The surface in question is a mostly helical face of a phosphomannomutase from Synergistales (the sequence may be just one domain), and the binder covering it is a nanobody. Every structure and outcome here comes from a model's prediction of the interface, and none from a lab measurement.

Target: MLSDIPVYYSTAETRVPCSEETKFEVIEKIKESALKDFDAITVDGVRILYPRGWGLVRASNTQPVLVARAEGKTQKDLEEYAADLKYRMMKAGVEDFDWEY

Starting nanobody: QVQLQESGGGLVQAGGSLRLSCAASGSIDSGYNMGWYRQAPGKQREFVAISMSYGTDYAGSVKGRFTISRDNAKNTVYLQMNSLEPEDTAVYYCNVIVKRRSYWGQGTQVTVSA

Numbering runs sequentially along each chain, with no antibody scheme. On the target, a helix running through E79, A83, K86, Y87, M90 and K91 offers a mix of charged and nonpolar groups, flanked by loop residues F38, D96 and W99. Each step alters the nanobody and is compared with the running best, initially the starting design.

## Step 1: M52->K, S53->K, I97->E

Should M52->K and S53->K in CDR2 be adopted along with I97->E in CDR3, the target is predicted to be held far more weakly. Originally M52 rests on the target's Y87, S53 grazes its E80, and I97 packs against its A83 and K86. The variant has no reliable pose. Charging two nonpolar contacts is a plausible cause, though the three changes cannot be separated.

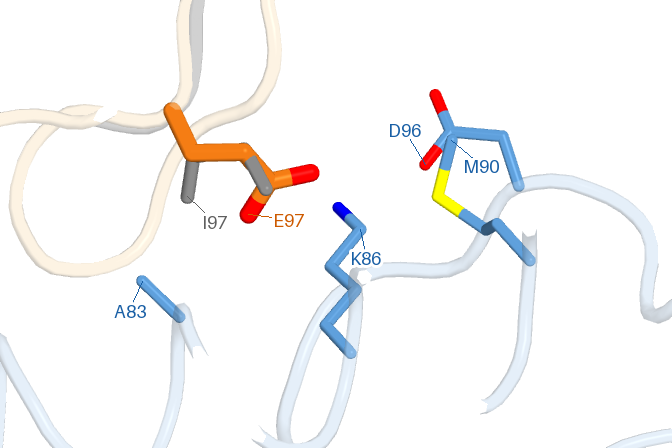
I97->E laid onto the earlier pose near target A83, K86, M90 and D96, with the old side chain gray, the new one orange and target residues blue. Throughout, dashed lines are the polar contacts of just the one model drawn; the text goes by what most predictions agree on, which may be fewer bonds.

## Step 2: M52->R

Modeling suggests that, upon M52->R alone, the binder loses a great deal of affinity. Methionine's contact with the target's Y87 gives way to no dependable placement at all. In this background, a bulky cation may be hard to accommodate so near the target's R88.

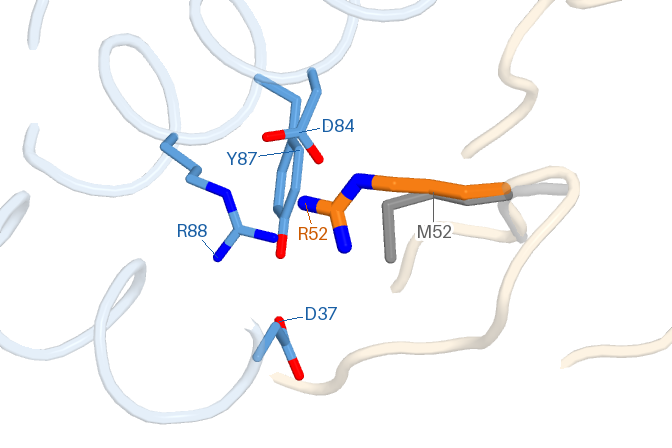
M52->R laid onto the earlier pose, with target D37, D84, Y87 and R88.

## Step 3: S30->P, Y32->S, S102->I

With S30->P and Y32->S in CDR1 and S102->I in CDR3, interaction with the target is predicted to be strongly disfavoured. The model cannot settle on a pose. S30 only brushes the target's E79 and Y32 has no stable contact, whereas S102 hydrogen bonds to the target's K86 and D96. Isoleucine cannot make those side-chain bonds, so it is the natural suspect.

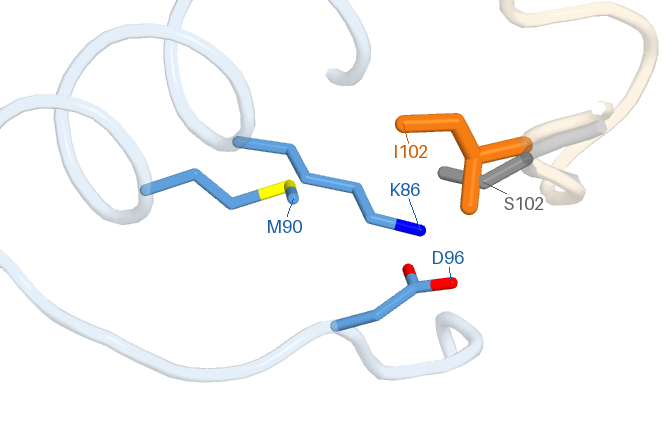
S102->I beside target K86, M90 and D96.

## Step 4: S102->A

S102->A likely makes the binder, relative to the running best, a much looser one in the model. Again no convincing pose emerges. Alanine is essentially serine without its hydroxyl, so crowding is an unlikely explanation. The hydrogen bonds to the target's K86 and D96 appear to matter.

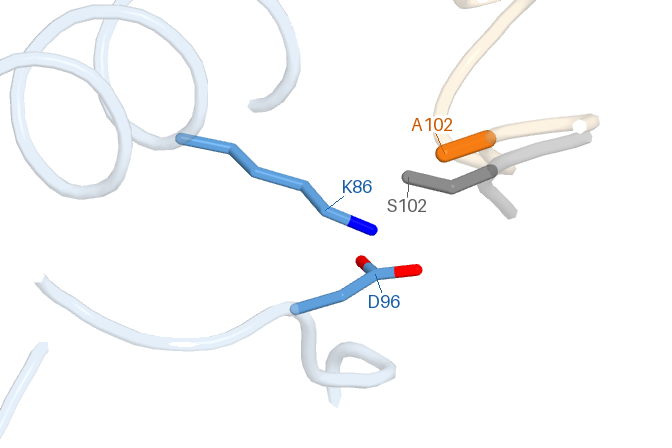
S102->A beside target K86 and D96.

## Step 5: Y32->Q, M52->D, Y58->W

Quick pass on Y32->Q in CDR1 with M52->D and Y58->W in CDR2: the set seems to hurt predicted binding badly. The resulting pose is too uncertain to read. Y32 has no lasting contact to lose and Y58 only skims the target's K91. Aspartate would be a poor substitute for methionine against the target's Y87 ring, but its share of the loss is unknown.

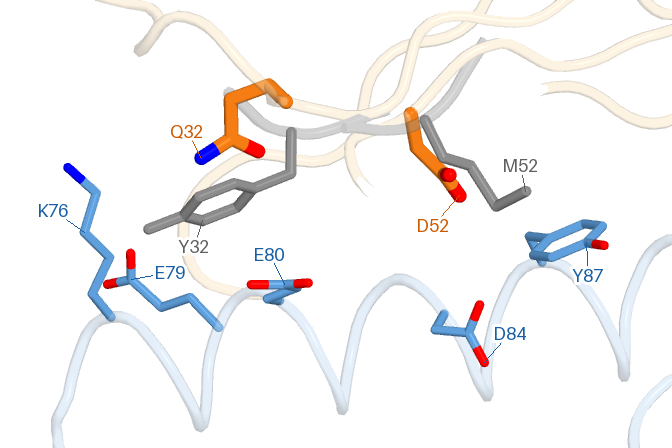
M52->D and Y32->Q laid onto the earlier pose, with target K76, E79, E80, D84 and Y87.

## Step 6: S30->M, S53->D, D57->N

Once S30->M in CDR1 and S53->D and D57->N in CDR2 are made, the binder is expected to grip far more loosely than the running best does. The serines sit at the fringe, by the target's E79 and E80. D57 packs on and hydrogen bonds to the target's Y87, and forms a salt bridge with its K91. No trustworthy pose remains. Asparagine removes the charge for that bridge, while D53 may repel the target's E80, and either could contribute.

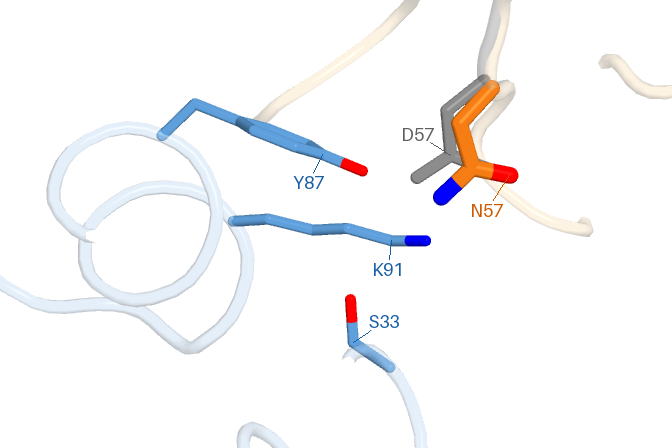
D57->N laid onto the earlier pose, with target S33, Y87 and K91.

## Step 7: S53->A

Should S53->A be adopted, the model expects the target to be held much more weakly. Serine makes only glancing contact with the target's E80, and alanine makes no consistent contact. The contacts do not explain a loss this large.

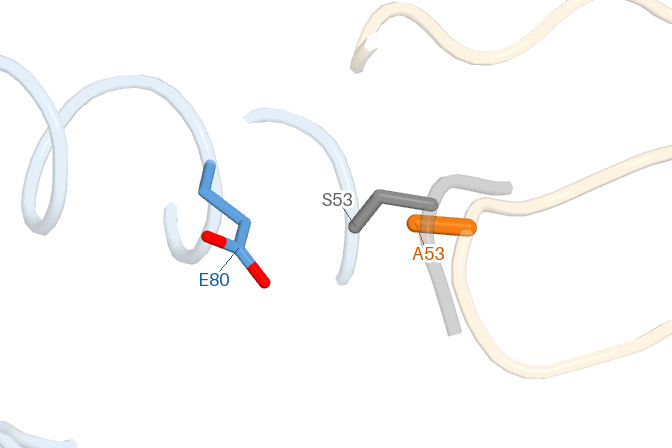
S53->A near target E80.

## Step 8: Y54->Q

Modeling suggests that, upon Y54->Q in CDR2, the binder loses affinity, though less severely. Tyrosine packs against the target's F38 and hydrogen bonds to its D84 and R88. Glutamine keeps only the bond to D84. The missing ring contact and second bond probably account for the drop.

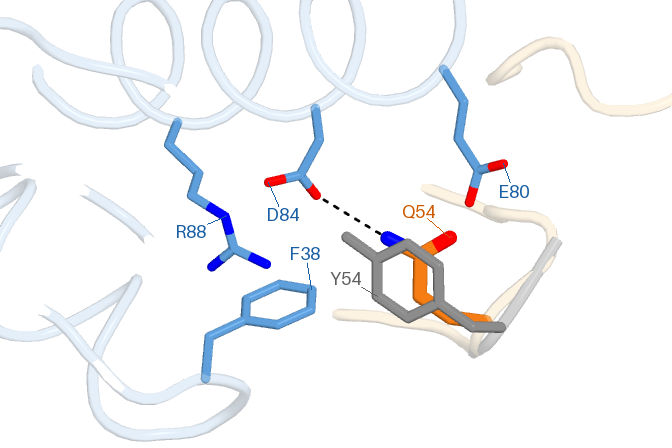
Y54->Q among target F38, E80, D84 and R88.

## Step 9: S102->I

With S102->I by itself, the computed interaction is heavily disfavoured. The bonds to the target's K86 and D96 are replaced by no credible pose, so this change is enough to produce a loss like that of step 3. Small and large nonpolar residues both fare badly here, which points again to the hydroxyl.

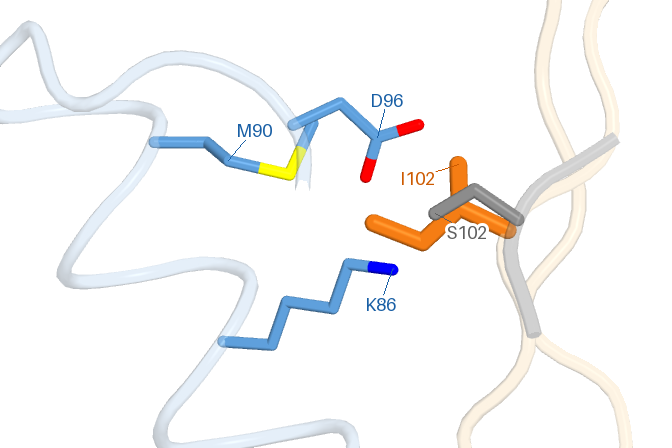
S102->I laid onto the earlier pose, with target K86, M90 and D96.

## Step 10: Y32->S

Y32->S likely leaves the modelled binder neither tighter nor looser than the running best. Neither side chain touches the target consistently, so the ring appears dispensable. The starting design remains the running best.

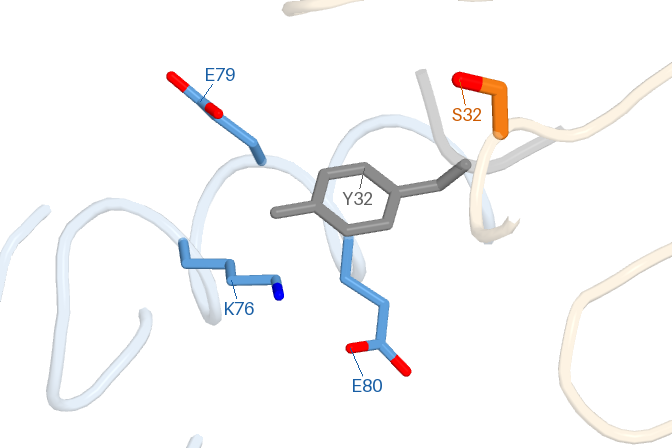
Y32->S near target K76, E79 and E80.

## Step 11: N33->F

Quick pass on N33->F in CDR1: it seems to help predicted binding. Asparagine hardly reaches the target's A83 and D84, while phenylalanine packs against both and against its Y87. The binder's I97 also picks up the target's Y87, although R100 loses contact with the target's W99. The ring probably fills underused space along the helix and buries more nonpolar surface. This variant becomes the running best.

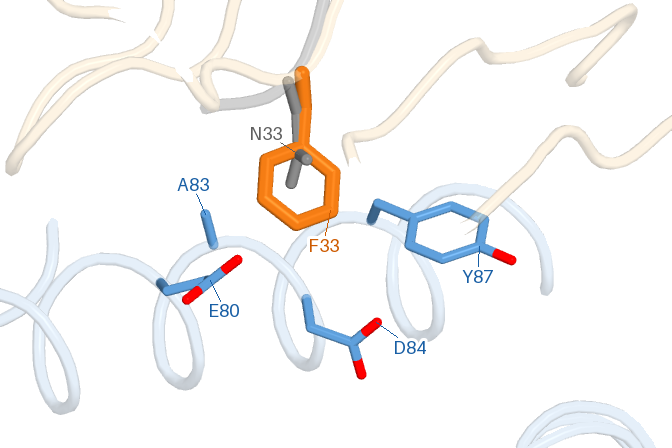
N33->F among target E80, A83, D84 and Y87.

## Step 12: F33->E, S53->I, D57->Q

Once F33->E, S53->I and D57->Q are made, the binder is predicted to grip much more loosely than the running best does. No firm pose is found. The changes remove the ring lying on the target's A83, D84 and Y87, put a branched hydrocarbon by its E80, and neutralize the partner of its K91. Any of these might be costly.

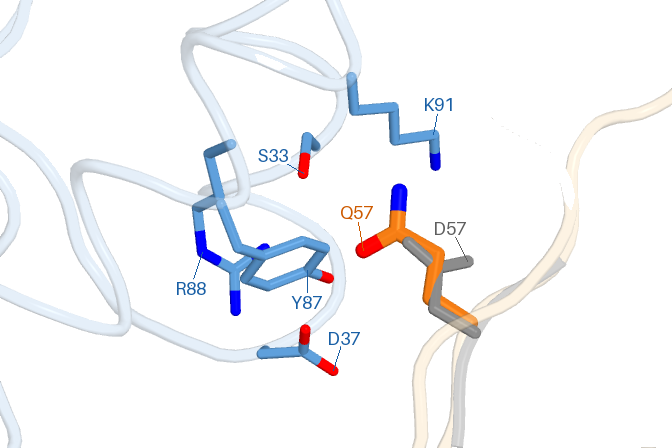
D57->Q laid onto the earlier pose, with target S33, D37, Y87, R88 and K91.

## Step 13: S53->R, R100->K, S102->D

Should S53->R be adopted with R100->K and S102->D in CDR3, the predicted hold on the target is far weaker. Beforehand, S53 grazes the target's E80, R100 leans on its Y101, and S102 bonds to its K86 and D96. Afterwards the placement is unreliable. Aspartate at 102 might suit the lysine but would face a like charge in D96, a possible cause that this step does not isolate.

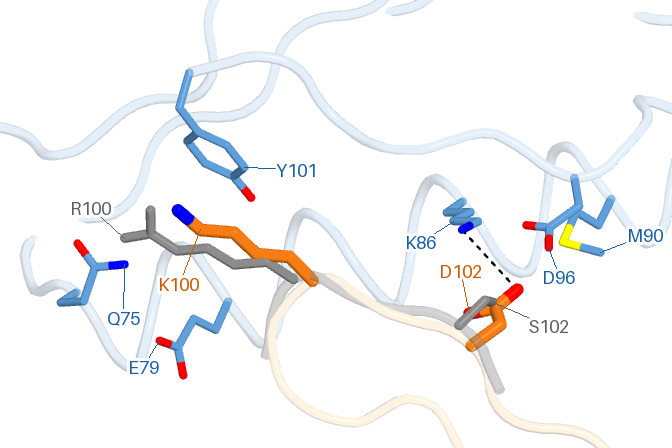
S102->D and R100->K, with target Q75, E79, K86, M90, D96 and Y101.

## Step 14: S53->R

Modeling suggests that, upon S53->R alone, the binder retains about the same affinity. Arginine turns a marginal contact with the target's E80 into a salt bridge, perhaps too exposed to water to pay off. The change is not kept, but it suggests that the loss in step 13 involves the CDR3 changes.

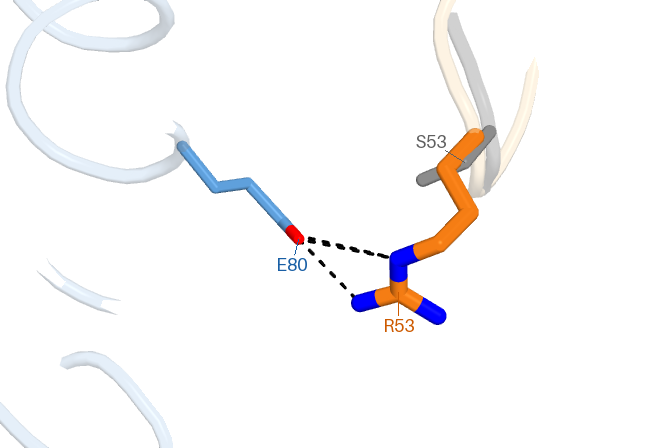
S53->R beside target E80.

## Step 15: F33->K, Y54->D, R100->K

With F33->K, Y54->D and R100->K, the predicted strength of the interaction is essentially unaffected. The pose, however, is different. K33 packs and forms a salt bridge with the target's D37, in place of phenylalanine's contacts with its A83, D84 and Y87. D54 has no steady partner, where tyrosine meets the target's F38 and D84. K100 leaves the target's Y101 to pack on its F38 and hydrogen bond to the backbone of its L35.

This tie says little about whether the original pose tolerates these changes, and the running best stands.

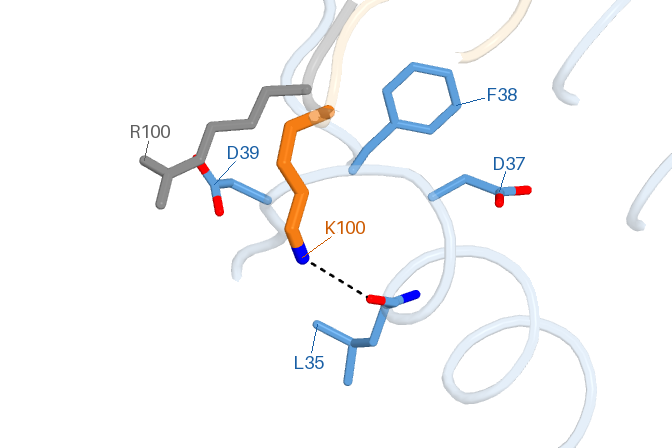
R100->K with the old binder laid onto the new pose, near target L35, D37, F38 and D39.

## Step 16: Y32->S, M52->R, R100->L

Together, Y32->S, M52->R and R100->L likely make a tighter binder than the running best, according to the model. Position 32 still has no stable contact. R52 keeps methionine's packing on the target's Y87 and adds a salt bridge to its D37, despite lying near the like charge of its R88. L100 trades arginine's contact with the target's Y101 for packing on its E79 and W99, where a compact nonpolar side chain plausibly suits the indole. The binder's I97 loses touch with the target's Y87.

Recall that M52->R alone fares very badly in step 2. Its effect apparently depends on context, perhaps on F33 or L100 steadying the pose. No single change can take the credit, and all three carry forward in the new running best.

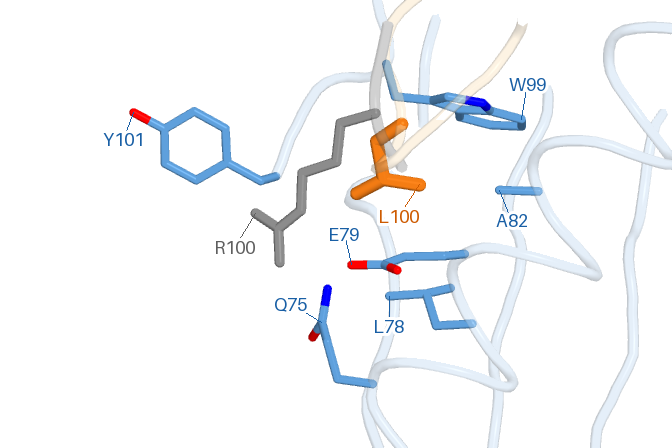
R100->L among target Q75, L78, E79, A82, W99 and Y101.

## Step 17: I50->V, Y54->H, Y58->K

Quick pass on I50->V, Y54->H and Y58->K, all in CDR2: the trio seems binding-neutral in the prediction. Valine packs on the target's Y87 as isoleucine does. Histidine gives up tyrosine's contacts with the target's F38 and D84 for a hydrogen bond to its E80, and K58 loses the faint contact with its K91. The binder's D57 gains packing on the target's Y87. Gains and losses may cancel, and none of these changes is kept.

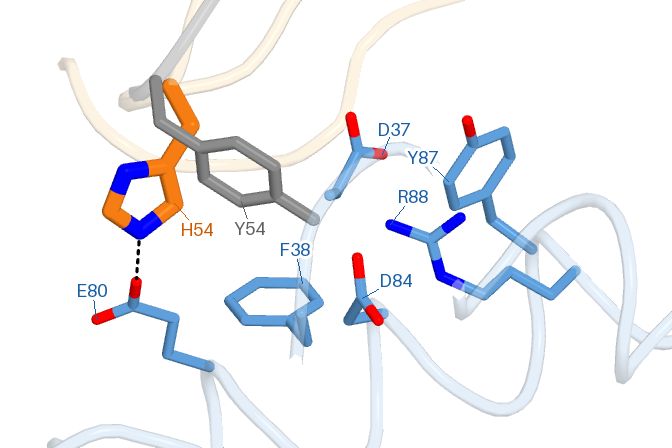
Y54->H among target D37, F38, E80, D84, Y87 and R88.

## Step 18: F33->D

Once F33->D is made, the binder is expected to grip far more loosely than the running best does. The packing on the target's A83, D84 and Y87 gives way to no well-defined pose. Aspartate probably both leaves that space unfilled and repels the target's D84.

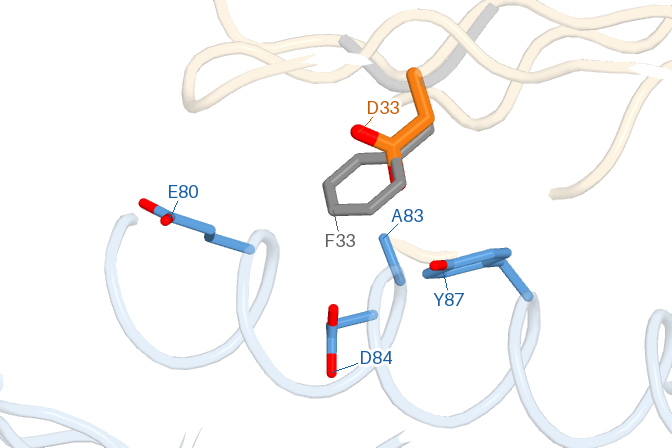
F33->D laid onto the earlier pose, with target E80, A83, D84 and Y87.

## What this target wants

The overall best is the design from step 16, carrying Y32->S, N33->F, M52->R and R100->L. It is predicted to bind far better than the start, with a confidently modelled interface.

Final nanobody: QVQLQESGGGLVQAGGSLRLSCAASGSIDSGSFMGWYRQAPGKQREFVAISRSYGTDYAGSVKGRFTISRDNAKNTVYLQMNSLEPEDTAVYYCNVIVKLRSYWGQGTQVTVSA

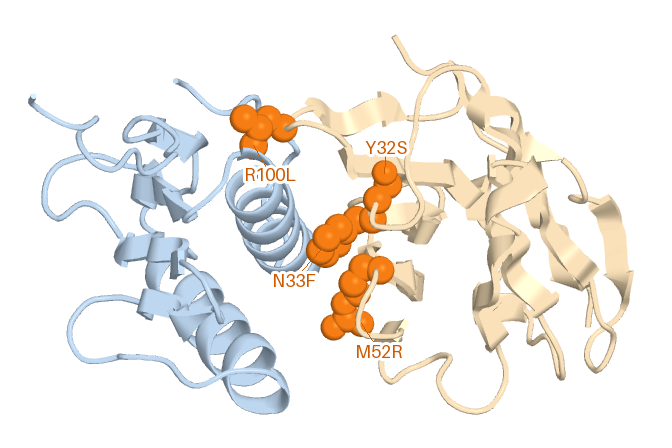
The whole final complex, with the target pale blue, the binder pale orange and the side chains that differ from the start as orange spheres.

The predictions favor generous packing around the target's Y87, supplied by the binder's F33, F47, I50 and R52. The aromatic ring at 33 is the only gain traced to a single change. Nonpolar and aromatic contacts continue with binder I97 on target A83 and K86, and binder Y37 and W104 on target M90. Binder L100 against target W99 and R52 paired with target D37 are supported only as part of a combination.

Among polar contacts, the predictions favor serine at 102 for the target's K86 and D96, and tyrosine at 54 over glutamine for its F38 and D84. The binder's D57 pairs with the target's K91, and its D29 with the target's K76, though neither is tested alone. Position 32 tolerates serine as well as tyrosine.

The predictions argue against an acid at 33, nonpolar replacements at 102, alanine at 53, and charge at 52 in the starting background. An extra salt bridge at the rim, as with R53, brings no clear predicted benefit by itself.